Nanobody mutations against a uracil-DNA glycosylase-like protein

The nanobody covers a patch of helices, loops and short stretches of strand on its target, a uracil-DNA glycosylase-like domain-containing protein from Alteromonadales. The patch mixes hydrophobic side chains with glutamines and accessible backbone groups. All structures and binding effects here are model predictions, not experimental findings.

Target sequence: MTTTIEQPSDVQDNSRFEQLLKQVAQCQICQSSLPLAPKPIIQLSTQAKLLIIGHAPGRQAHNMDKPFADKSGERLRSWLGLTEQQFYSEQVAILPMGFCYPGKTKNGDKAPDKRCYATWHQQLIAYLPHIQAMVLLGQHAQSAYLQRSINVTENAKGWQTHQQQMPAIWPLPHPSPRNNIWLSKNPWFSQELLPALQNHIRLLLPSAKFE

Starting binder: EVQLVESGGGLVQAGDSLRLSCTASGRTFRIKAMAWFRQAPGKEREFVSVIYLSDGSTDYADSVRGRFSISADSAKNTVYLQMNSLKPEDTAVYYCAVGLLYLYDLYDNPNTYVHWGQGTQVTVSS

Predicted starting complex, target first:
């Protein structure tokens, strides 16, 4: 990891941030409701400029101890216009609504446990002063982070209204392969939203910063 | 950082009105919401009211709805709490709080707020 030379106050903040990350790694708040041992799967750096709020890690992300290490992740990186190296760099923070694999229903993964993001999100985000854009994947992220969430389709259609704030907000459907029908019914997403999103991210995350 | 200064607390009689103010300073451009919480002796801190700076929309705890009114002067980064028809059970330390990258579905949860004022005492005698 390549870092800038830091001021003394930045060293103290980095130490406190690392302590907080250790506390997250040891979290067992949801243990009794999880199908597997708690394994928080997040990606954070104080240098991040892009924040991705996801649903929760899937089973493959859990097994590989790596967020978005599945087909949803491949699609997401394509939507963002990012290589794996760029996506897993210090410029990109990934903070799901639930940090641990929640198990499945017949309709996909279970909803994230509210206690998880109620406990951790604001504490962690306080250490991310450089975030200029947020991507909100799916209804749970959007219900929490949009002032007036309606549903995923309407939130995404309204993407332009969210660009006038700091950070800019990009409400997206979840990149699951199960959303292929939605994508076919909503061609404006690929034709209008994704090009605008990719251009924004390209300007925000210059390629030289991914070494 | 953001720093918060509350004022306007005091001792009043039941039925009286009182107006609290809270001014935010520092890196205020990221503030999404400003809220009031209160804490009575021996009780947990409880939500009173919130205002969202983007559009001025508000919400209130049921115990104060209709009696308290929150407003903001966004140019001054100041929020006000107008408290009418005060009751002895409104006696508490009142805290101002701000939310940044904000969890709107947890507007009444103290964990949603990242910076807090020192508090101002409101005492309502019967």
């Amino acid at each position: 990891m390549t870092t800038t030379i830091e001021q003394p106050s930045d060293v103290q903040d980095n130490s406190r941030f690392e302590q907080l990350l250790k506390q997250v790694a040891q979290c067992q708040i949801c243990q009794s409701s999880l199908p597997l041992a708690p394994k928080p799967i997040i990606q954070l750096s104080t240098q991040a400029k892009l924040l991705i709020i996801g649903h929760a890690p899937g089973r493959q992300a859990h097994n590989m101890d790596k967020p978005f290490a599945d087909k949803s992740g491949e699609r997401l990186r394509s939507w963002l216009g990012l290589t794996e190296q760029q996506f897993y760099s210090e410029q990109v923070a990934i903070l799901p609504m639930g940090f641990c694999y929640p198990g499945k229903t017949k309709n996909g993964d279970k909803a994230p446990d509210k206690r998880c993001y109620a406990t951790w999100h604001q504490q962690l985000i306080a250490y991310l002063p450089h975030i200029q854009a947020m991507v909100l994947l799916g209804q749970h992220a959007q219900s929490a982070y949009l002032q007036r969430s309606i549903n995923v389709t309407e939130n995404a259609k309204g993407w332009q209204t969210h660009q006038q704030q700091m950070p800019a907000i990009w409400p997206l459907p979840h990149p699951s392969p199960r959303n292929n029908i939605w994508l076919s019914k909503n061609p404006w997403f690929s034709q209008e939203l994704l090009p605008a999103l990719q251009n924004h991210i390209r300007l925000l995350l210059p390629s030289a910063k991914f070494e | 950082e953001v720093q918060l200064v509350e004022s306007g607390g005091g001792l009043v009689q039941a039925g009286d009105s009182l107006r609290l103010s809270c001014t935010a300073s520092g890196r205020t451009f990221r503030i999404k919401a400003m809220a009031w919480f209160r804490q009575a002796p021996g009780k947990e801190r409880e939500f009173v009211s919130v205002i969202y700076l983007s559009d001025g929309s508000t919400d209130y705890a049921d115990s104060v709805r209709g009696r308290f009114s929150i407003s903001a002067d966004s140019a001054k980064n100041t929020v006000y709490l107008q408290m009418n028809s005060l009751k002895p059970e409104d006696t508490a330390v009142y805290y101002c709080a701000v939310g940044l990258l904000y969890l709107y579905d947890l507007y009444d949860n103290p964990n949603t707020y990242v910076h807090w004022g020192q508090g101002t005492q409101v005492t309502v005698s019967s």

Numbering is sequential along each chain, not by an antibody scheme. At the start, the binder's CDR3 loop lies across target residues including Tyr117, Gln122 and Tyr145, while CDR2 meets the target's Gln147 and CDR1 reaches the backbone of its Pro129 and Met166. Every mutation is in the binder, and each variant is compared with the baseline, the best design up to that point.

1. Problem: Would S54R+L103F tighten or loosen the predicted grip on the target? Solution: Loosen it greatly, so the baseline stays. Binder Ser54 in CDR2 hydrogen-bonds to target Gln147, and binder Leu103 in CDR3 rests against the target's Tyr117, Gln122 and Tyr145. Both replacements are bulkier, but the variant cannot be placed reliably, so no particular clash can be blamed.

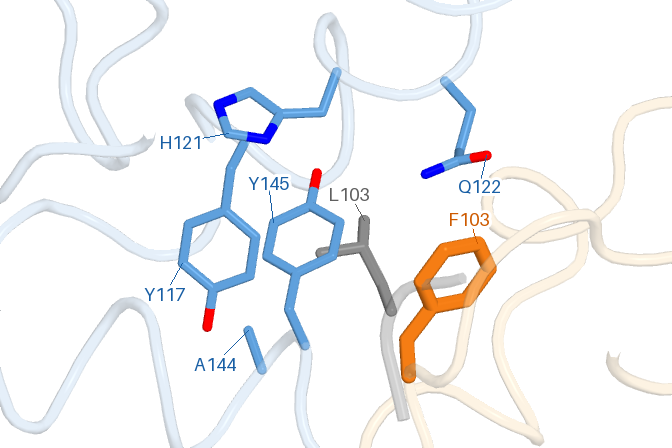
L103F is overlaid on the earlier pose near target Tyr117, Gln122 and Tyr145, with the old side chain gray, the new one orange and target residues blue. In every panel, a dashed line is a polar contact in that particular model; a bond that most other predictions lack is treated as absent in the text.

2. Problem: Comment on whether S57L+Y102K favours or disfavours predicted binding. Solution: It strongly disfavours binding and is dropped. Leucine cannot make the side-chain hydrogen bond that binder Ser57 offers target Gln147. Lysine puts a charge where binder Tyr102 only grazes the target's Gln122, Ala144 and Tyr145. Either might matter, but no dependable pose emerges to show which.

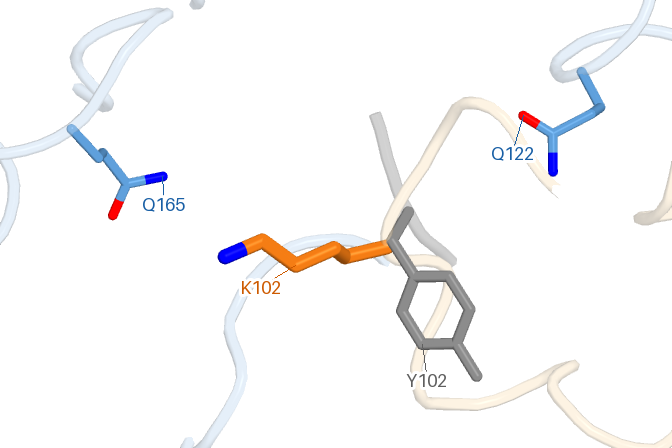
Y102K is shown with target Gln122 and Gln165.

3. Problem: Is the binder predicted to bind better with D105W+N109L? Solution: No, far worse, and the baseline stands. In CDR3, Asp105 hydrogen-bonds to target Tyr117 and lies against target Ala144, while Asn109 just brushes target Ala118. Replacing a small polar partner with a large ring may be the costlier mutation, though the variant's position is too uncertain to tell.

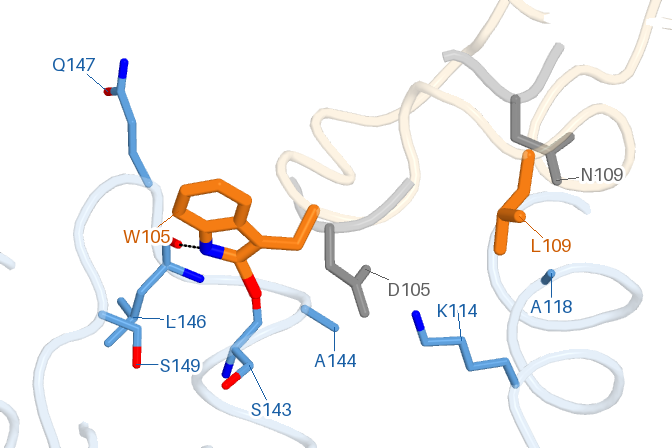
D105W+N109L is shown with target Lys114, Ala118 and Ala144.

4. Problem: What happens to predicted affinity when G99L+L100Y+L103F is introduced? Solution: Affinity rises, and this variant becomes the baseline. Binder positions 99 and 100 previously have no steady contact. Now Leu99 leans on target Gln122, and Tyr100 covers target Ala126 and makes a backbone hydrogen bond to that same Gln122. Binder Phe103 keeps the leucine's partners.

The pose also shifts: the binder's Phe29 meets target Pro129, and its Arg30 bonds to the backbone of target Ile125 and Ala126. In exchange, binder Tyr52 and Ser54 leave target Gln147, and binder Leu101 gives up its backbone bond to target Gln122. Fuller packing plausibly outweighs these losses, but the three mutations share the credit.

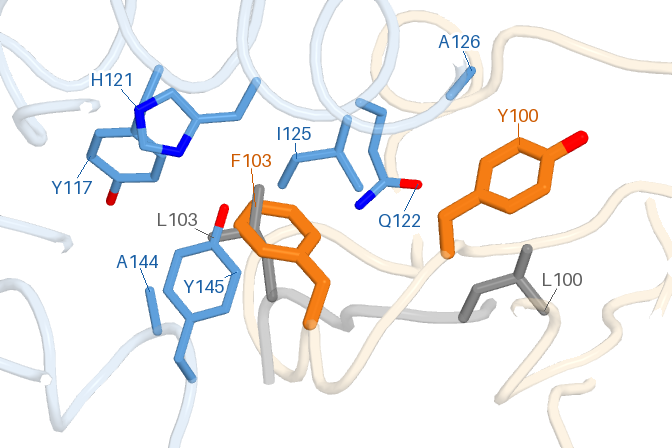
L103F and L100Y are shown with target Tyr117, Gln122, Ala126 and Tyr145.

5. Problem: Is predicted binding lost with Y100L+T112V? Solution: Yes, binding declines, so neither mutation is kept. Binder Leu100 still touches target Ala126 but lacks the backbone bond to target Gln122. Binder Val112 packs against target Ala118, which threonine only skims. Elsewhere, binder Phe29 leaves target Pro129 and binder Tyr102 leaves target Met166, suggesting that the ring at 100 helps seat the surrounding loops.

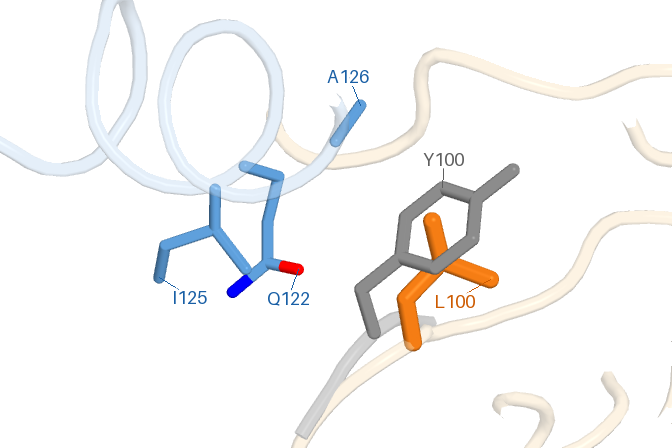
Y100L is shown with target Gln122, Ile125 and Ala126.

6. Problem: Would G26N+R27W+L106G tighten or loosen the modelled grip? Solution: Neither, likely, and the baseline is retained. Binder position 26 makes no steady contact either way. Binder Arg27 loses its salt bridges to the target's Asp10 and Asp13, and glycine at 106 gives up packing on the target's Tyr117 and Ala118. These contacts seem dispensable here, perhaps because they lie at the edge of the site.

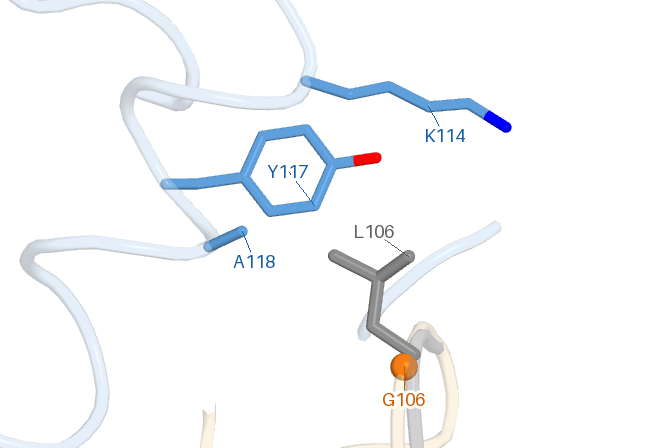
L106G is shown with target Lys114, Tyr117 and Ala118.

7. Problem: Comment on whether F103W+Y104R favours or disfavours computed binding. Solution: It disfavours binding by a wide margin and is set aside. Binder Tyr104 lies along the target's Tyr145, Leu146 and Gln147 and pairs backbone to backbone with its Ala144, whereas arginine finds no steady partner. Binder Trp103 takes over that backbone bond but leaves phenylalanine's packing site. The pose moves and binder Arg30 loses its contacts, suggesting that this pair fits poorly.

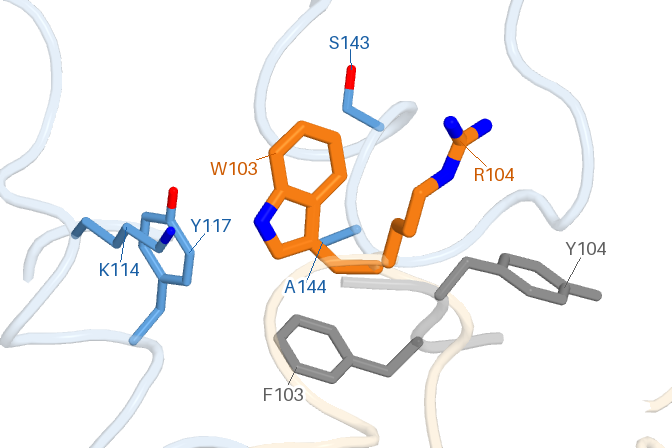
F103W+Y104R is shown with target Tyr117, Ser143 and Ala144, the old binder overlaid on the new pose.

8. Problem: Does the binder bind better, as modelled, with S57G+V98K+Y102W? Solution: No, much worse, and the baseline holds. In this baseline, binder Tyr102 nestles among the target's Gln165, Met166, Pro167 and Ile169 and bonds to the Met166 backbone. Tryptophan may not fit there. However, glycine also removes binder Ser57's bond to target Gln147, and Lys98 adds charge near target Gln122. Without a credible pose, the cause stays open.

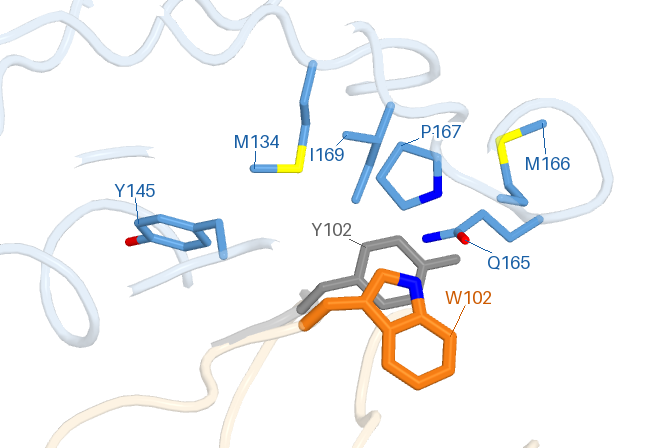
Y102W is shown with target Gln165, Met166, Pro167 and Ile169.

9. Problem: What happens to expected affinity when F29H+D55S+S57T is introduced? Solution: Affinity holds steady, as does the baseline. Binder His29 trades packing on target Pro129 for a hydrogen bond to its backbone. In CDR2, Ser55 and Thr57 both preserve hydrogen bonds to target Gln147. A glutamine amide can donate or accept such bonds, which may explain why different small polar partners serve.

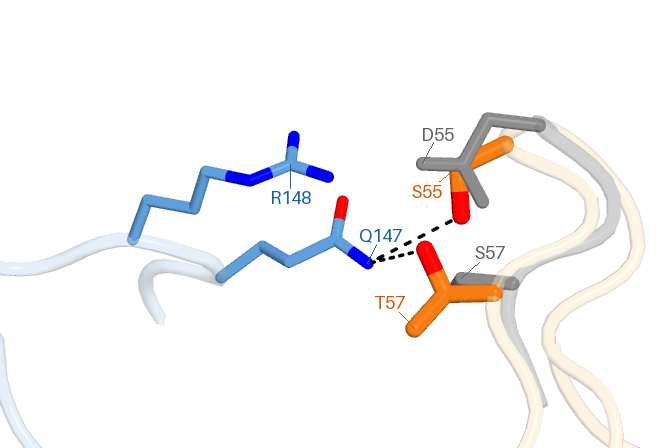
D55S and S57T are shown with target Gln147 and Arg148.

10. Problem: Is binding predicted to be lost with Y100N+L106G? Solution: Yes, it declines steeply, and the variant, which has no trustworthy pose, is discarded. The mutations remove binder Tyr100's ring from target Ala126 and binder Leu106 from the target's Tyr117 and Ala118. Since L106G is tolerated in variant 6, suspicion falls on Y100N: a small amide is probably a poor substitute for an aromatic surface.

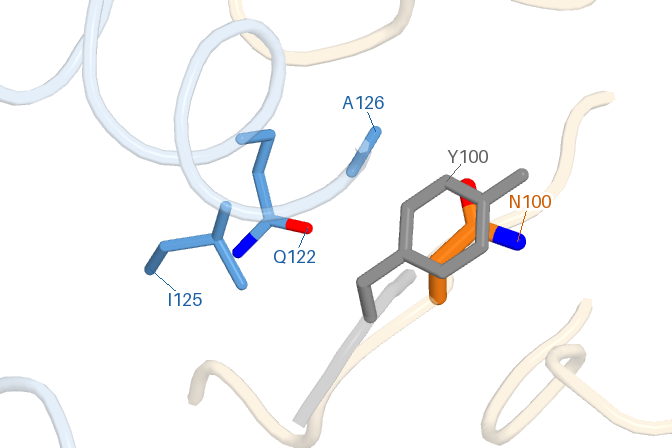
Y100N is shown with target Gln122, Ile125 and Ala126.

11. Problem: Would R30F+L99D+Y104D tighten or loosen the computed grip? Solution: Loosen it severely, leaving the baseline in place. Phenylalanine's side chain cannot replace binder Arg30's bonds to the backbone of target Ile125 and Ala126. Aspartates put negative charge where binder Leu99 covers target Gln122 and binder Tyr104 covers target Tyr145 through Gln147. Any of these could hurt, and no reliable placement separates them.

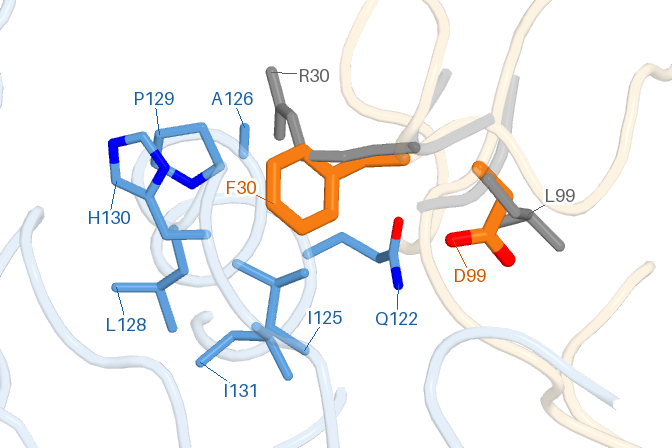
R30F and L99D are overlaid on the earlier pose near target Gln122, Ile125, Ala126 and Pro129.

12. Problem: Comment on whether G26Y+D55Y favours or disfavours predicted binding. Solution: It does neither, so the baseline continues. Binder Tyr26 reaches target Glu6, where glycine has no steady contact, and binder Tyr55 packs against target Gln147 instead of hydrogen-bonding to it. Binder Phe29 meanwhile slips off target Pro129. Together with variant 9, this suggests that position 55 accepts quite different side chains.

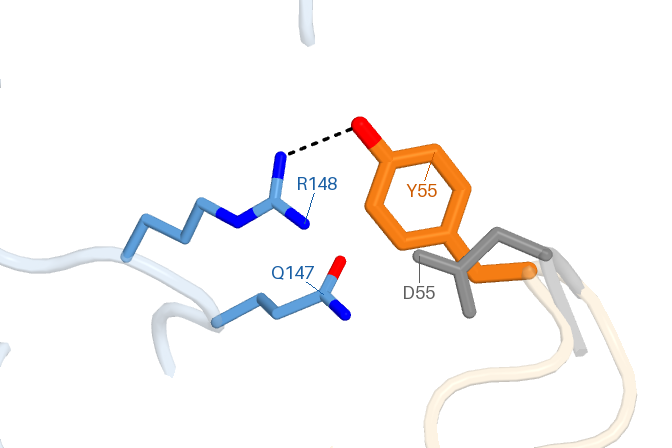
D55Y is shown with target Gln147 and Arg148.

13. Problem: Is the binder expected to bind better with R30K+Y102F+L106N? Solution: No, worse, and the mutations are not kept. Binder Lys30 bonds to the backbone of target Ile131 instead of Ile125 and Ala126. Binder Phe102 keeps tyrosine's packing but loses the bond to target Met166, implicating the missing hydroxyl. Binder Asn106 scarcely reaches the target. As position 106 tolerates glycine in variant 6, the altered hydrogen bonds are the likelier cause.

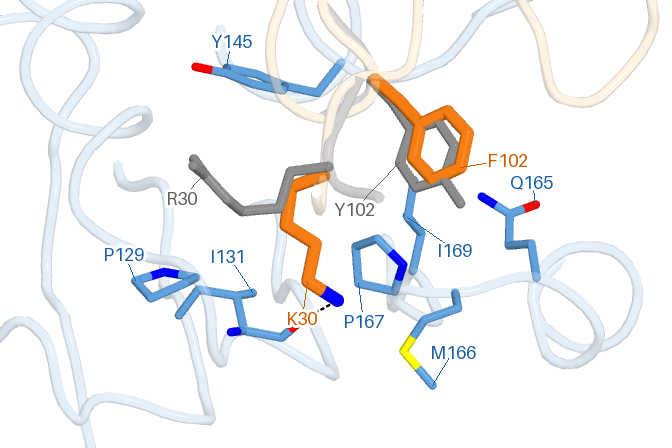
Y102F and R30K are shown with target Pro129, Ile131, Met166 and Pro167.

14. Problem: What happens to modelled affinity when L101F+N111I+V114Y is introduced? Solution: Affinity falls sharply, and the baseline is unchanged. Binder Leu101 sits in a hydrophobic cluster of target Ile125, Met134 and Pro167. Binder Val114 lies against the target's Gln122 and Gln123, while binder Asn111 hardly meets target Ala118. Rings may overcrowd the two aliphatic sites, but with no convincing pose this remains a guess.

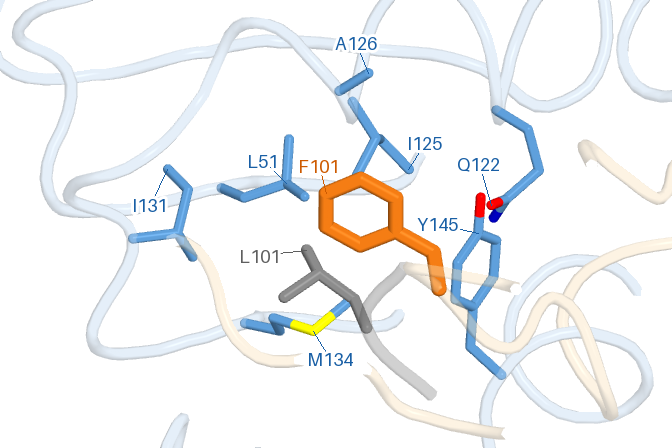
L101F is overlaid on the earlier pose near target Leu51, Ile125 and Met134.

15. Problem: Is computed binding lost with S57R+Y102S+Y104I? Solution: Yes, it declines heavily, and the variant is dropped. Binder Arg57 fails to keep serine's bond to target Gln147. As the pose shifts, binder Ser102 abandons the target's Met166 region for its Ala144 and Tyr145. Binder Ile104 retains the backbone bond to target Ala144 but no longer covers Tyr145 through Gln147. CDR1 contacts also go, so the new backbone bonds apparently cannot make up for the losses.

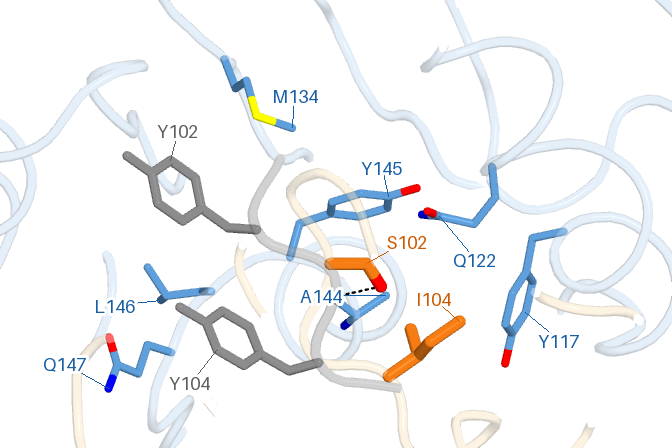
Y102S and Y104I are shown with target Ala144, Tyr145, Leu146 and Gln147.

16. Problem: Would S54R+T112V tighten or loosen the predicted grip? Solution: Tighten it, making this the new baseline. Binder Ser54 has no steady partner in the current pose, whereas the longer arginine reaches target Gln165. Binder Val112 replaces threonine's hydroxyl with a methyl and settles on target Ala118. These additions seem to outweigh binder Tyr102 leaving target Ile169 and binder Phe103 leaving target Gln122.

Neither mutation is tested alone. Each also appears in a weaker variant, 1 or 5, so its effect may depend on the residues around it.

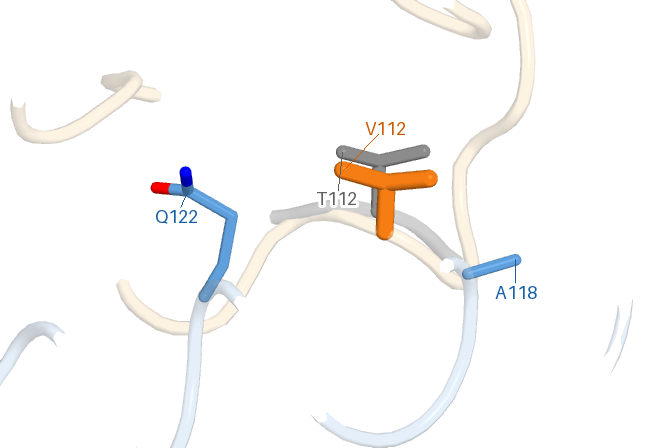
T112V is shown with target Ala118 and Gln122.

17. Problem: Comment on whether R54S+Y100F+F103L favours or disfavours modelled binding. Solution: It disfavours binding, and the baseline stays. Binder Ser54 falls short of target Gln165. Binder Leu103 keeps target Tyr145 but exchanges Tyr117 for Ala144. Binder Phe100 preserves tyrosine's contacts, hinting that the two reversions matter more. Binder Tyr102 also loses the target's Gln165 and Met166, which may contribute.

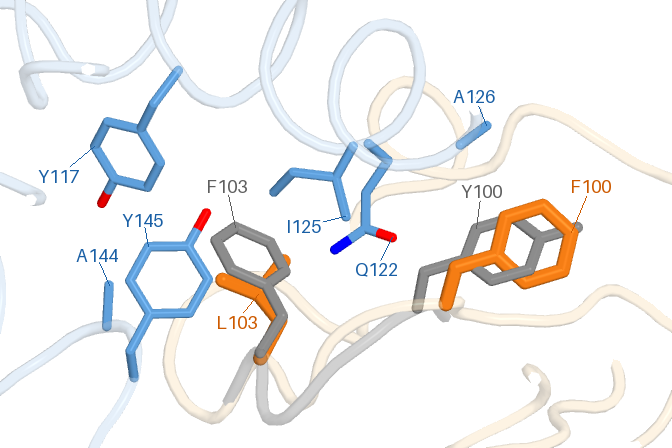
F103L and Y100F are shown with target Tyr117, Gln122, Ala126 and Tyr145.

18. Problem: Does the binder bind better, by prediction, with L99M+Y102H+N111T? Solution: No, far worse, so it is not adopted. Binder Met99 only grazes target Gln122, where leucine packs. Binder His102 loses tyrosine's hold on target Gln165 through Pro167, including the backbone bond, and merely brushes the target's Ala144 and Tyr145. Binder position 111 remains marginal. Weaker anchoring at 99 and 102 is the probable explanation.

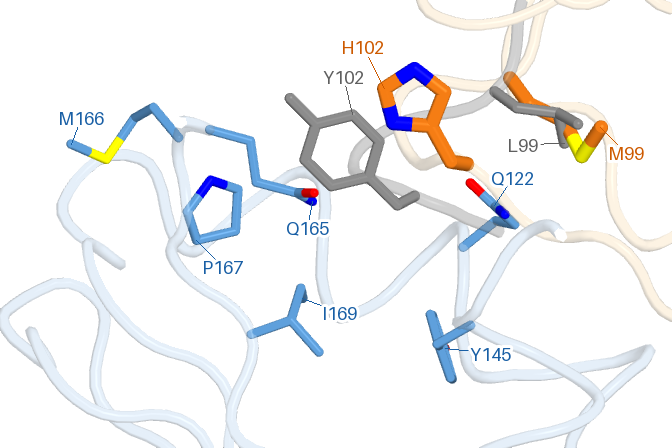
Y102H and L99M are shown with target Gln122, Gln165, Met166 and Pro167.

The best design overall is variant 16, carrying S54R+G99L+L100Y+L103F+T112V. It is predicted to bind far better than the starting nanobody, and its interface is modelled with confidence.

Final binder: EVQLVESGGGLVQAGDSLRLSCTASGRTFRIKAMAWFRQAPGKEREFVSVIYLRDGSTDYADSVRGRFSISADSAKNTVYLQMNSLKPEDTAVYYCAVLYLYFYDLYDNPNVYVHWGQGTQVTVSS

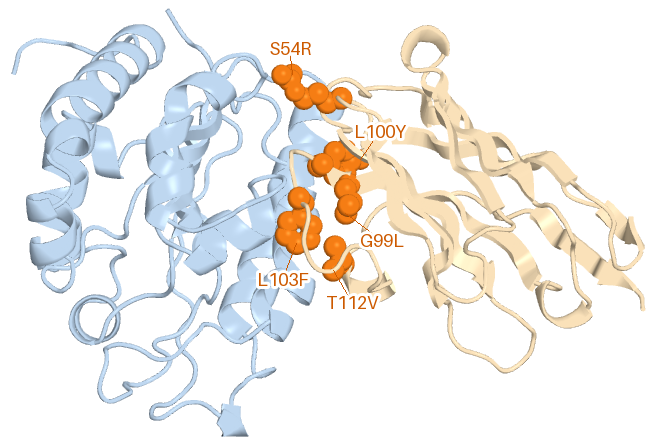
The final complex shows the target in pale blue and the binder in pale orange, with side chains that differ from the start as orange spheres.

For this target, the predictions favour a CDR3 that packs closely and bonds to the target's backbone. In the binder, that means leucine at 99 against target Gln122, an aromatic ring at 100 over target Ala126, and leucine at 101 in the target's hydrophobic cluster. Binder position 102 does best as tyrosine, offering both a ring and a hydroxyl to the target's Met166 region. The binder's Phe103 and Tyr104 flank target Tyr145, its Asp105 bonds to target Tyr117, and its Val112 and Val114 add compact packing.

Outside CDR3, the models favour binder Arg30 against the backbone of target Ala126, Arg54 reaching target Gln165 in this pose, and a small hydroxyl side chain at 57 for target Gln147. Binder positions 26, 27, 29 and 55 appear tolerant, as does 106 in one setting.

The predictions argue against charges at binder positions 98, 99, 102 and 104, tryptophan at 102, 103 or 105, rings at 101 and 114, and removing the ring at 100 or 104. Because every variant combines mutations, these preferences are inferences from patterns rather than isolated effects.